# Fitting a helical minibinder to a MarR family regulator

The problem at this site is to cover nonpolar surface while accommodating the charges around it. The target, a MarR family DNA-binding transcriptional regulator from Hyphomicrobiales, presents phenylalanine, proline and leucine alongside several carboxylates and an arginine, groups that are costly to take out of water without a partner.

Target sequence: MDHGTDVARRTRRIVDGRGNSAMKNVWRLNNIGRRMNEALRIFEGRIIELLRQEGHDELTVAHINLTRNLDEDGTRLVELARRATMTKQSMSELVDQVERIGLIAKRPDPSDGRAKLVCFTPRGFAWLEAFHRSLNIAESEMRETLGDTMVTLMIEQLAKYVEHKARGA

Starting binder sequence: MTPEERAALAAFLDEAGRLERLIRIVEKLIEILEADGEPDQEVIQAYKDYLANLRRKLAEGKAAYARR

Structure prediction before any mutation:
């Protein structure tokens, strides 16, 4: 593979300045934030594709991210909004959308009769199992591309970074 | 215990624990739904069917591990 020619060609296109969509500046293309965002979009897109193959094509990335903040034993709407860094009104709208799809429902909170818990329905639990399988497949594919050791190291270092900022922030 | 035996035990205990927790969660949800002023029998039955599946998976996992 001619690695050096590819780099030179990308650099030349950026310098040409012709205004076509050929290339972006090197610093815009090759920074940690750009690479993490691109990798995340590909990873999430693969999960959605795998979910569709199992007959689960109802949810957007935003809906999936709601479910990431939802405990299996239920989560109060206020806490769900807090975890997602959203207003209660915005979270309520997302909850209503997923409830209409049939994967979650609002149930009475037995510990506080005035509160409602957002809970998975039986279809929601089945979806969560499909999501777990899809996640495992997508991660396995990434490990095949990058190597097991590298993916494990990435997970560990990203977790360290997140934990450090949460503690020091 | 060999590393393989320790790994197999850990995997079994993790899955069994997960299933036992889900069973308790679903049992509690059924109790809440049955006590509702307007019980919905189709919804309750759907949770009961899922509960039966969880219990079946747990029993199968225990039997499979015992045969090791």

All structures and binding effects here are computed, and none is measured. The binder has 68 residues and meets the target with two helices. Every residue mentioned with a number above 68 belongs to the target. Each step is made on, and compared with, the best design so far.

## Step 1: Tyr47Asn

Tyr47Asn is expected to weaken binding greatly. Tyr47, on the binder's second helix, hydrogen-bonds to the target's Arg107 and the Phe120 backbone while resting against Thr121 and Pro122. Asparagine is polar but probably too short to span these partners. The variant cannot be placed reliably on the target, and tyrosine stays.

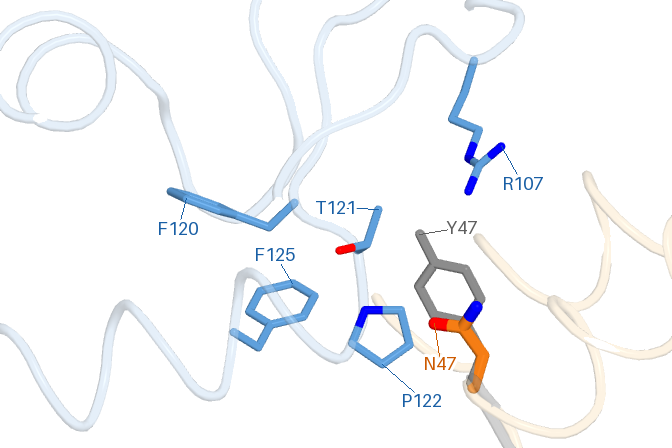
Tyr47Asn laid onto the earlier pose, with the old side chain gray, the new one orange, and target residues including Arg107 and Phe120 blue. In every panel, a dashed line is a polar contact in that particular model; the description keeps to bonds found in a majority of the models.

## Step 2: Tyr47Leu

For Tyr47Leu, the predicted consequence is a large loss of binding. Leucine offers nonpolar bulk but cannot make either of tyrosine's hydrogen bonds, and again no dependable complex emerges. Hydrophobicity alone seems insufficient here.

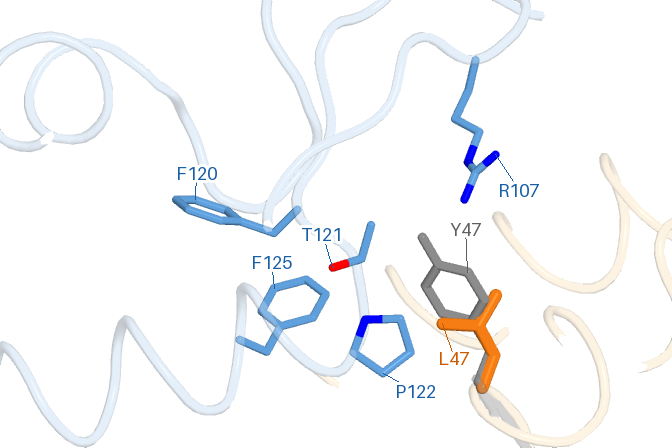
Tyr47Leu superimposed on the earlier pose, near target Arg107, Phe120 and Pro122.

## Step 3: Val43Asp

The computed verdict on Val43Asp is that it stabilizes binding. Valine, one helical turn from Tyr47, only grazes the target's Arg107, whereas aspartate forms a salt bridge with it. Giving that positive charge a partner is the likely benefit, and Asp43 is carried forward.

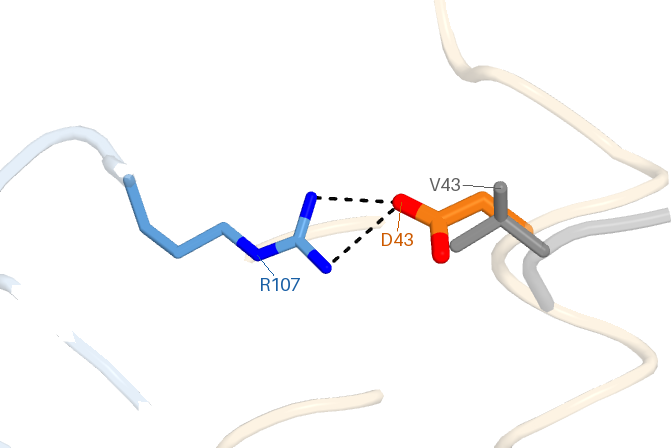
Val43Asp beside target Arg107.

## Step 4: Tyr47Trp

Tyr47Trp pushes predicted binding sharply downward. Tyrosine now packs against Arg107 as well as hydrogen-bonding to it, while the tryptophan variant finds no convincing placement. An indole is aromatic, but its greater width and differently placed donor presumably do not fit.

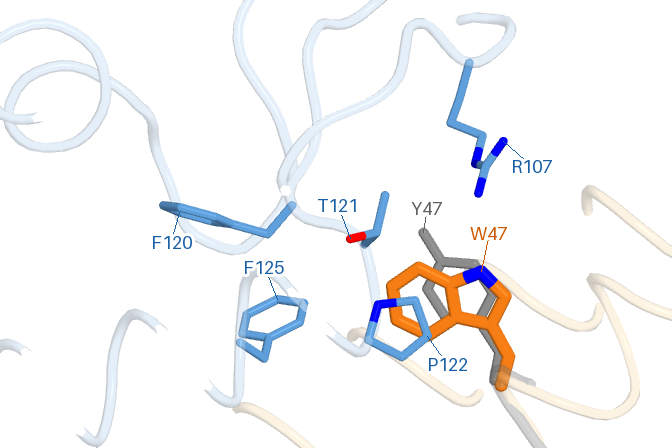
Tyr47Trp with target Arg107, Phe120, Thr121 and Pro122.

## Step 5: Ile25Val/Leu33Met/Asp43Ala/Tyr50Ile

This variant is predicted to bind the target worse. Val25 still meets Glu72 and Asp73, and Ile50 keeps Pro122 and Phe125 while adding Ala126. The target's Arg107, however, loses both the Asp43 salt bridge and the packing from position 33.

Elsewhere, binder Arg18 picks up His132 and Val26 picks up Phe125, while Leu29 leaves Cys119 and Ile32 leaves Pro110. The losses around Arg107 are a plausible cause, but the four replacements cannot be separated. None is kept.

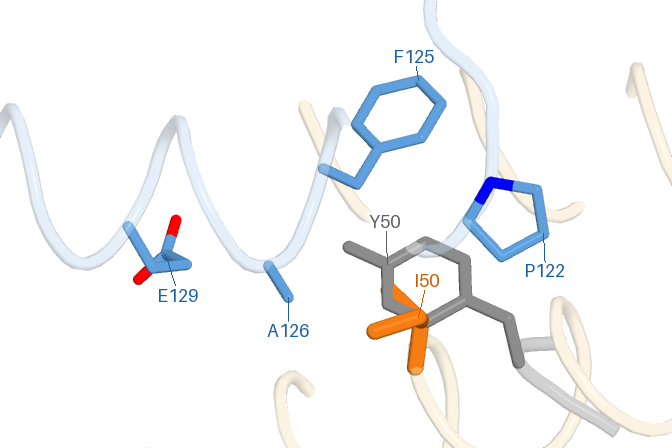
Tyr50Ile with target Pro122, Phe125, Ala126 and Glu129.

## Step 6: Tyr47Gln

Tyr47Gln is expected to weaken binding severely. Glutamine reaches farther than asparagine, yet it too yields no trustworthy complex. A flexible amide apparently cannot replace a rigid ring that lies against Thr121 and Pro122 and holds its hydroxyl toward the target.

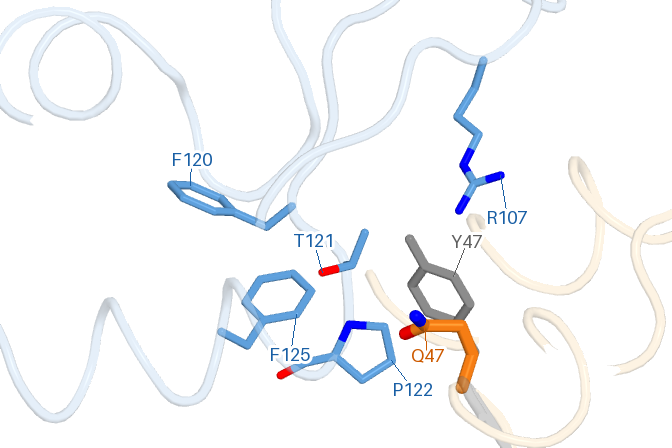
Tyr47Gln overlaid on the earlier pose, among target Arg107, Phe120, Thr121 and Pro122.

## Step 7: Leu29Ala

The modelled consequence of Leu29Ala is a loss of binding. From the first helix, leucine reaches the target's Cys119 and Phe125. Alanine holds no lasting contact, and binder Tyr47 also slips off Thr121. The shorter side chain probably leaves nonpolar surface uncovered, so leucine is retained.

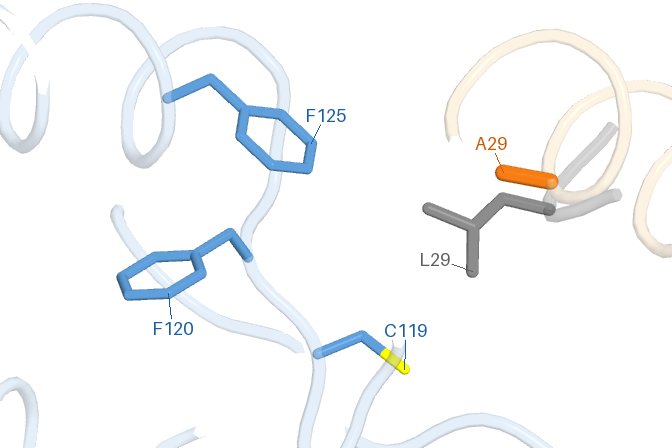
Leu29Ala opposite target Cys119, Phe120 and Phe125.

## Step 8: Leu22His/Ile25Tyr/Asp36Tyr/Tyr47Ser

This set is computed to be strongly destabilizing for binding. Beforehand, Leu22 lies against Phe125, Ile25 meets Glu72 and Asp73, and Asp36, in the binder's loop, brushes Pro108. Afterward the placement is too uncertain to read contacts from. Losing Tyr47 could be enough, judging by its single replacements, so we learn little about the other three.

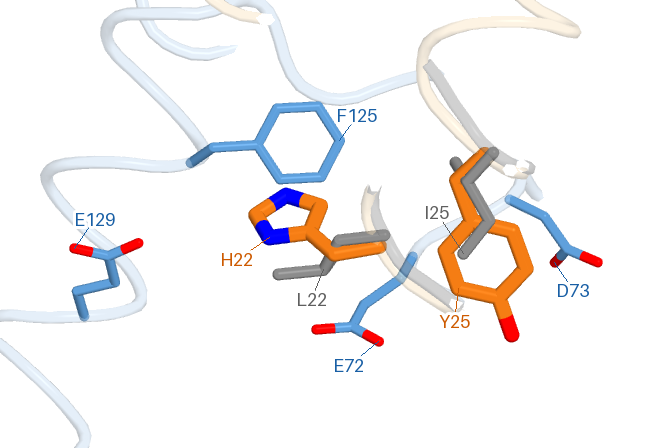
Ile25Tyr and Leu22His laid onto the earlier pose, with target Glu72, Asp73, Phe125 and Glu129.

## Step 9: Arg18Phe

Arg18Phe pushes predicted binding strongly upward. Arginine, on the first helix, makes only glancing contact with Glu129, but phenylalanine settles against Leu128, Glu129 and His132 on a target helix. Even charged and polar residues have carbon surfaces, and a flat ring probably covers them better than a mobile arginine does.

Binder Asp14 also gains hydrogen bonds to His132 and Asn136, and Ile25 reaches Phe125, although Leu29 loses Cys119. Phe18 joins Asp43 in the best design so far.

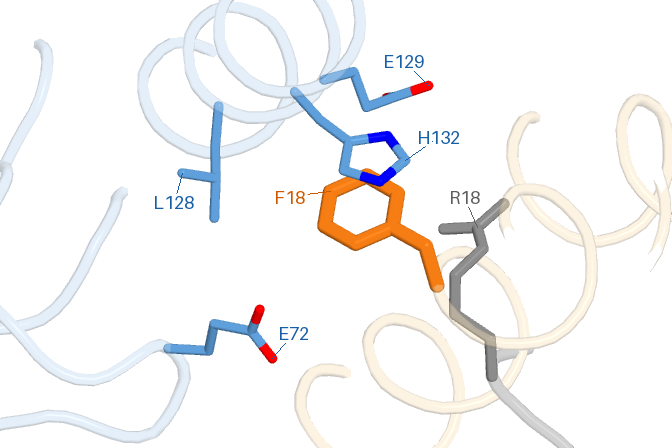
Arg18Phe with target Leu128, Glu129 and His132.

## Step 10: Tyr50Met

The Tyr50Met variant is predicted to bind much worse. Tyr50, on the second helix, lies across Pro122, Phe125 and Glu129 and hydrogen-bonds to that glutamate. Methionine keeps the first two and adds Ala126, but gives up Glu129 entirely. The missing ring and hydroxyl may both matter.

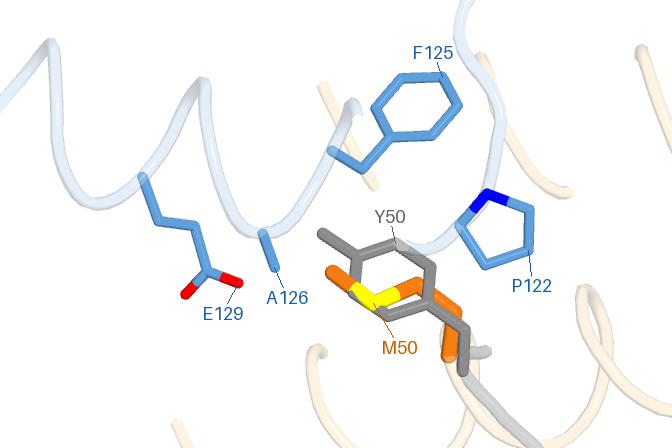
Tyr50Met against target Pro122, Phe125, Ala126 and Glu129.

## Step 11: Tyr50Leu

Tyr50Leu is expected to weaken binding. Leucine likewise covers Pro122 and Phe125 without engaging Glu129. The contacts do not explain why it costs less than methionine. Tyr50 stays.

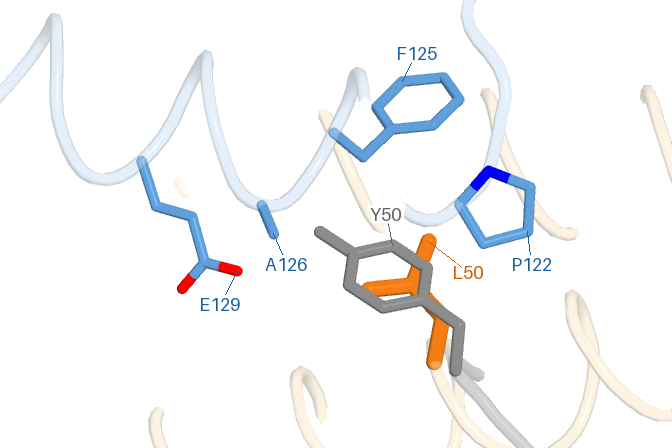
Tyr50Leu beside target Pro122, Phe125 and Glu129.

## Step 12: Arg21Lys/Ile25Ala/Leu33Ile/Tyr47Leu

The predicted effect of these replacements on complex formation is a loss. Lys21 touches Glu72 without arginine's salt bridge, while Ala25 and Ile33 keep their predecessors' partners. Leu47 retains only Pro122, with neither hydrogen bond. Elsewhere, binder Lys28 gains a salt bridge to Asp73, Leu29 regains Cys119, and Tyr50 stops packing against Glu129.

Tyr47Leu is the natural suspect, though it is not isolated here. Unlike in step 2, a defined complex survives, perhaps because Phe18 supplies another anchor. The set is dropped.

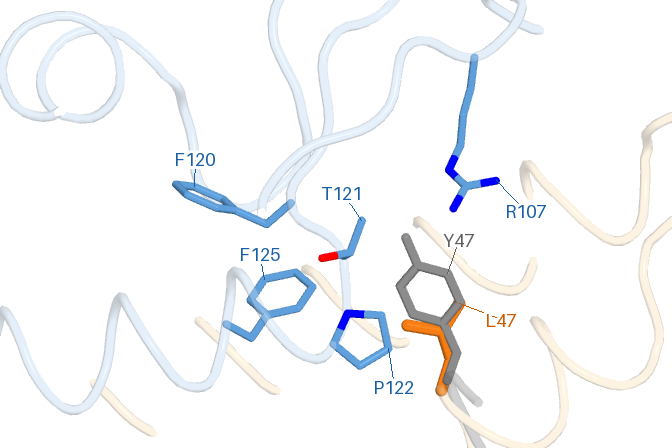
Tyr47Leu with target Arg107, Phe120, Pro122 and Phe125.

## Step 13: Phe12Trp/Arg21Lys/Ile25Gly/Leu29Ile

The computed verdict on this first-helix set is that it stabilizes binding. Ile29 contacts both Cys119 and Phe125, where leucine was reaching only Phe125. Lys21 gives up the Glu72 salt bridge, Gly25 scarcely meets Glu72, Asp73 or Phe125, and position 12 has no persistent target contact before or after. Binder Leu22 gains packing against Glu129 as Tyr50 loses it, and Lys28 meets Asp73.

A better fit at position 29 may contribute, but no single replacement can take the credit. All four are carried forward.

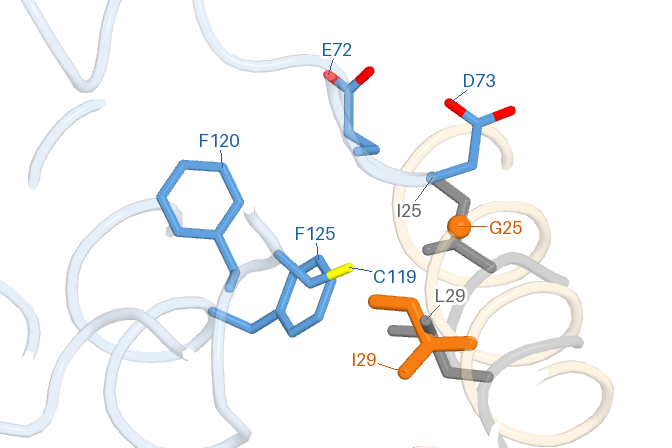
Leu29Ile and Ile25Gly with target Glu72, Asp73, Cys119 and Phe125.

## Step 14: Phe18Arg

Phe18Arg pushes modelled binding downward. This time arginine is well engaged, with a salt bridge to Glu129 and both a hydrogen bond and packing at His132. But the Leu128 contact goes, as do Asp14's hydrogen bonds and Tyr50's contact with Pro122. The new polar interactions apparently do not repay those losses, and Phe18 remains.

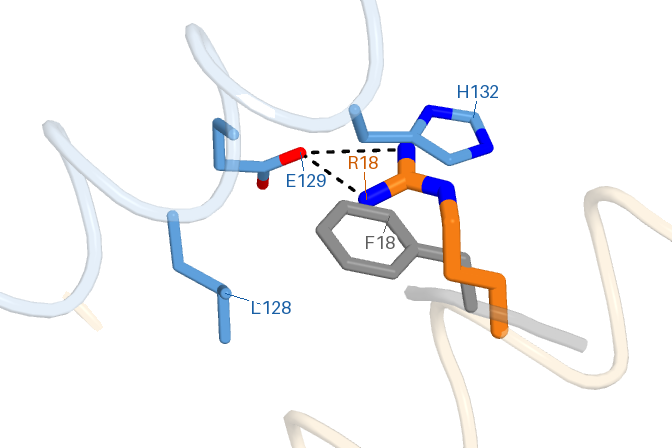
Phe18Arg facing target Leu128, Glu129 and His132.

## Step 15: Glu5Gln/Ala16Ser/Gly17Ala/Glu31Arg

This variant is predicted to bind about as well as the best design so far. None of these first-helix positions holds a contact with the target, before or after. Binder Lys21 gains packing against Glu72 and Lys28 a salt bridge to Asp73, without evident benefit. The replacements are not adopted.

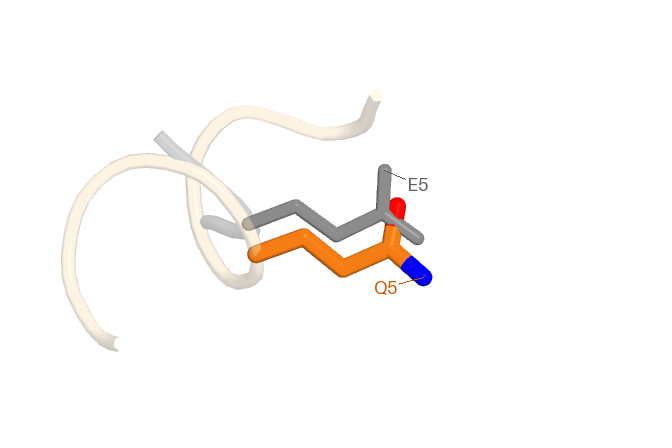
Glu5Gln, with no target residue near enough to draw.

## Step 16: Phe18Tyr

Phe18Tyr is expected to weaken binding. The ring still lies against Glu129 and His132, but packing against Leu128 gives way to a hydrogen bond with its backbone. Removing water from the hydroxyl may cost more than that bond returns, and phenylalanine is kept.

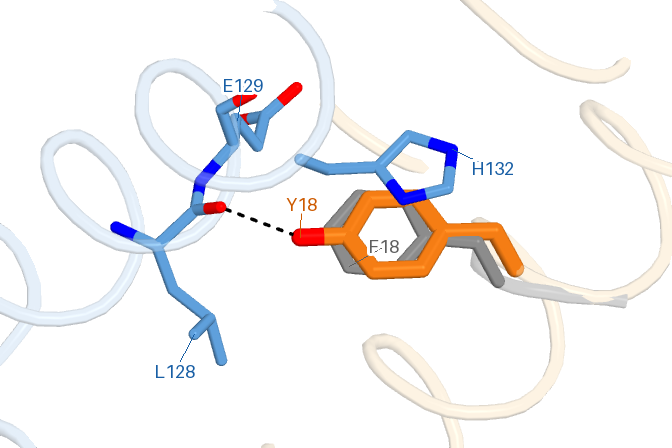
Phe18Tyr alongside target Leu128, Glu129 and His132.

## Step 17: Lys57Arg

Lys57Arg makes no appreciable difference to predicted binding. From the second helix, either side chain forms a salt bridge with the target's Glu129, suggesting that either positive group will serve. Lysine stays.

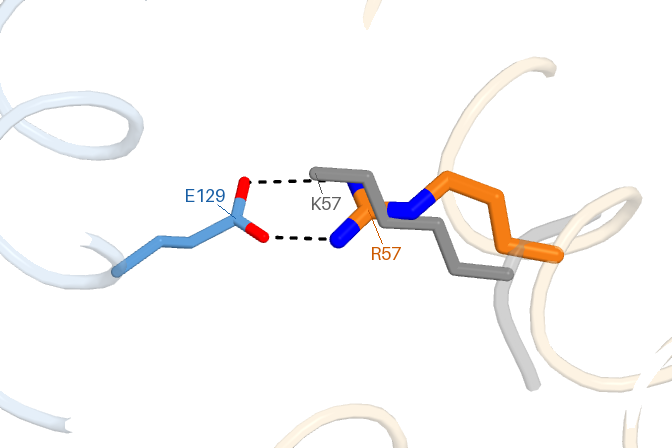
Lys57Arg next to target Glu129.

## The final design

The best design overall comes from step 13. It carries Phe12Trp/Arg18Phe/Arg21Lys/Ile25Gly/Leu29Ile/Val43Asp and is predicted to bind far better than the start, with a confidently modelled interface.

Final sequence: MTPEERAALAAWLDEAGFLEKLIRGVEKIIEILEADGEPDQEDIQAYKDYLANLRRKLAEGKAAYARR

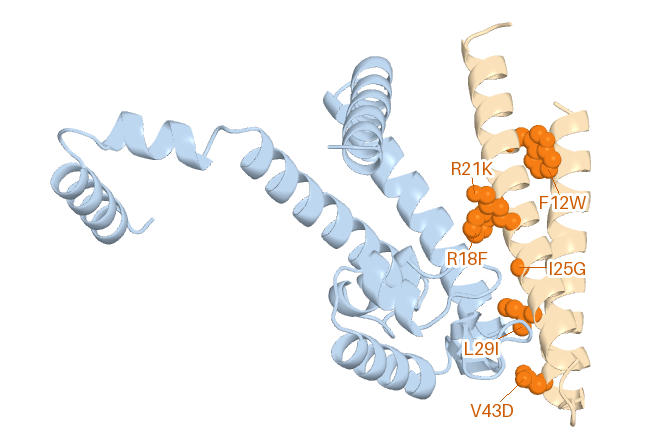
The whole final complex, with the target pale blue, the binder pale orange, and side chains that differ from the start as orange spheres.

## What this target wants from a binder

The predictions favor three aromatic anchors on the binder. Position 47 wants tyrosine, with its ring against the target's Thr121 and Pro122 and hydrogen bonds to Arg107 and the Phe120 backbone. Position 50 also prefers tyrosine, covering Pro122 and Phe125 while reaching Glu129. Position 18 prefers phenylalanine, lying against Leu128, Glu129 and His132.

Around these anchors, the models favor aspartate at 43 to pair with Arg107 and a branched nonpolar side chain at 29 to cover Cys119 and Phe125. Lysine and arginine serve equally at 57, while a salt bridge from 21 and bulk at 25 appear dispensable, at least in the final combination.

The changes to avoid are replacing either tyrosine, trimming position 29 to alanine, and putting a charge or hydroxyl at 18, where added polar bonds come with weaker predicted binding.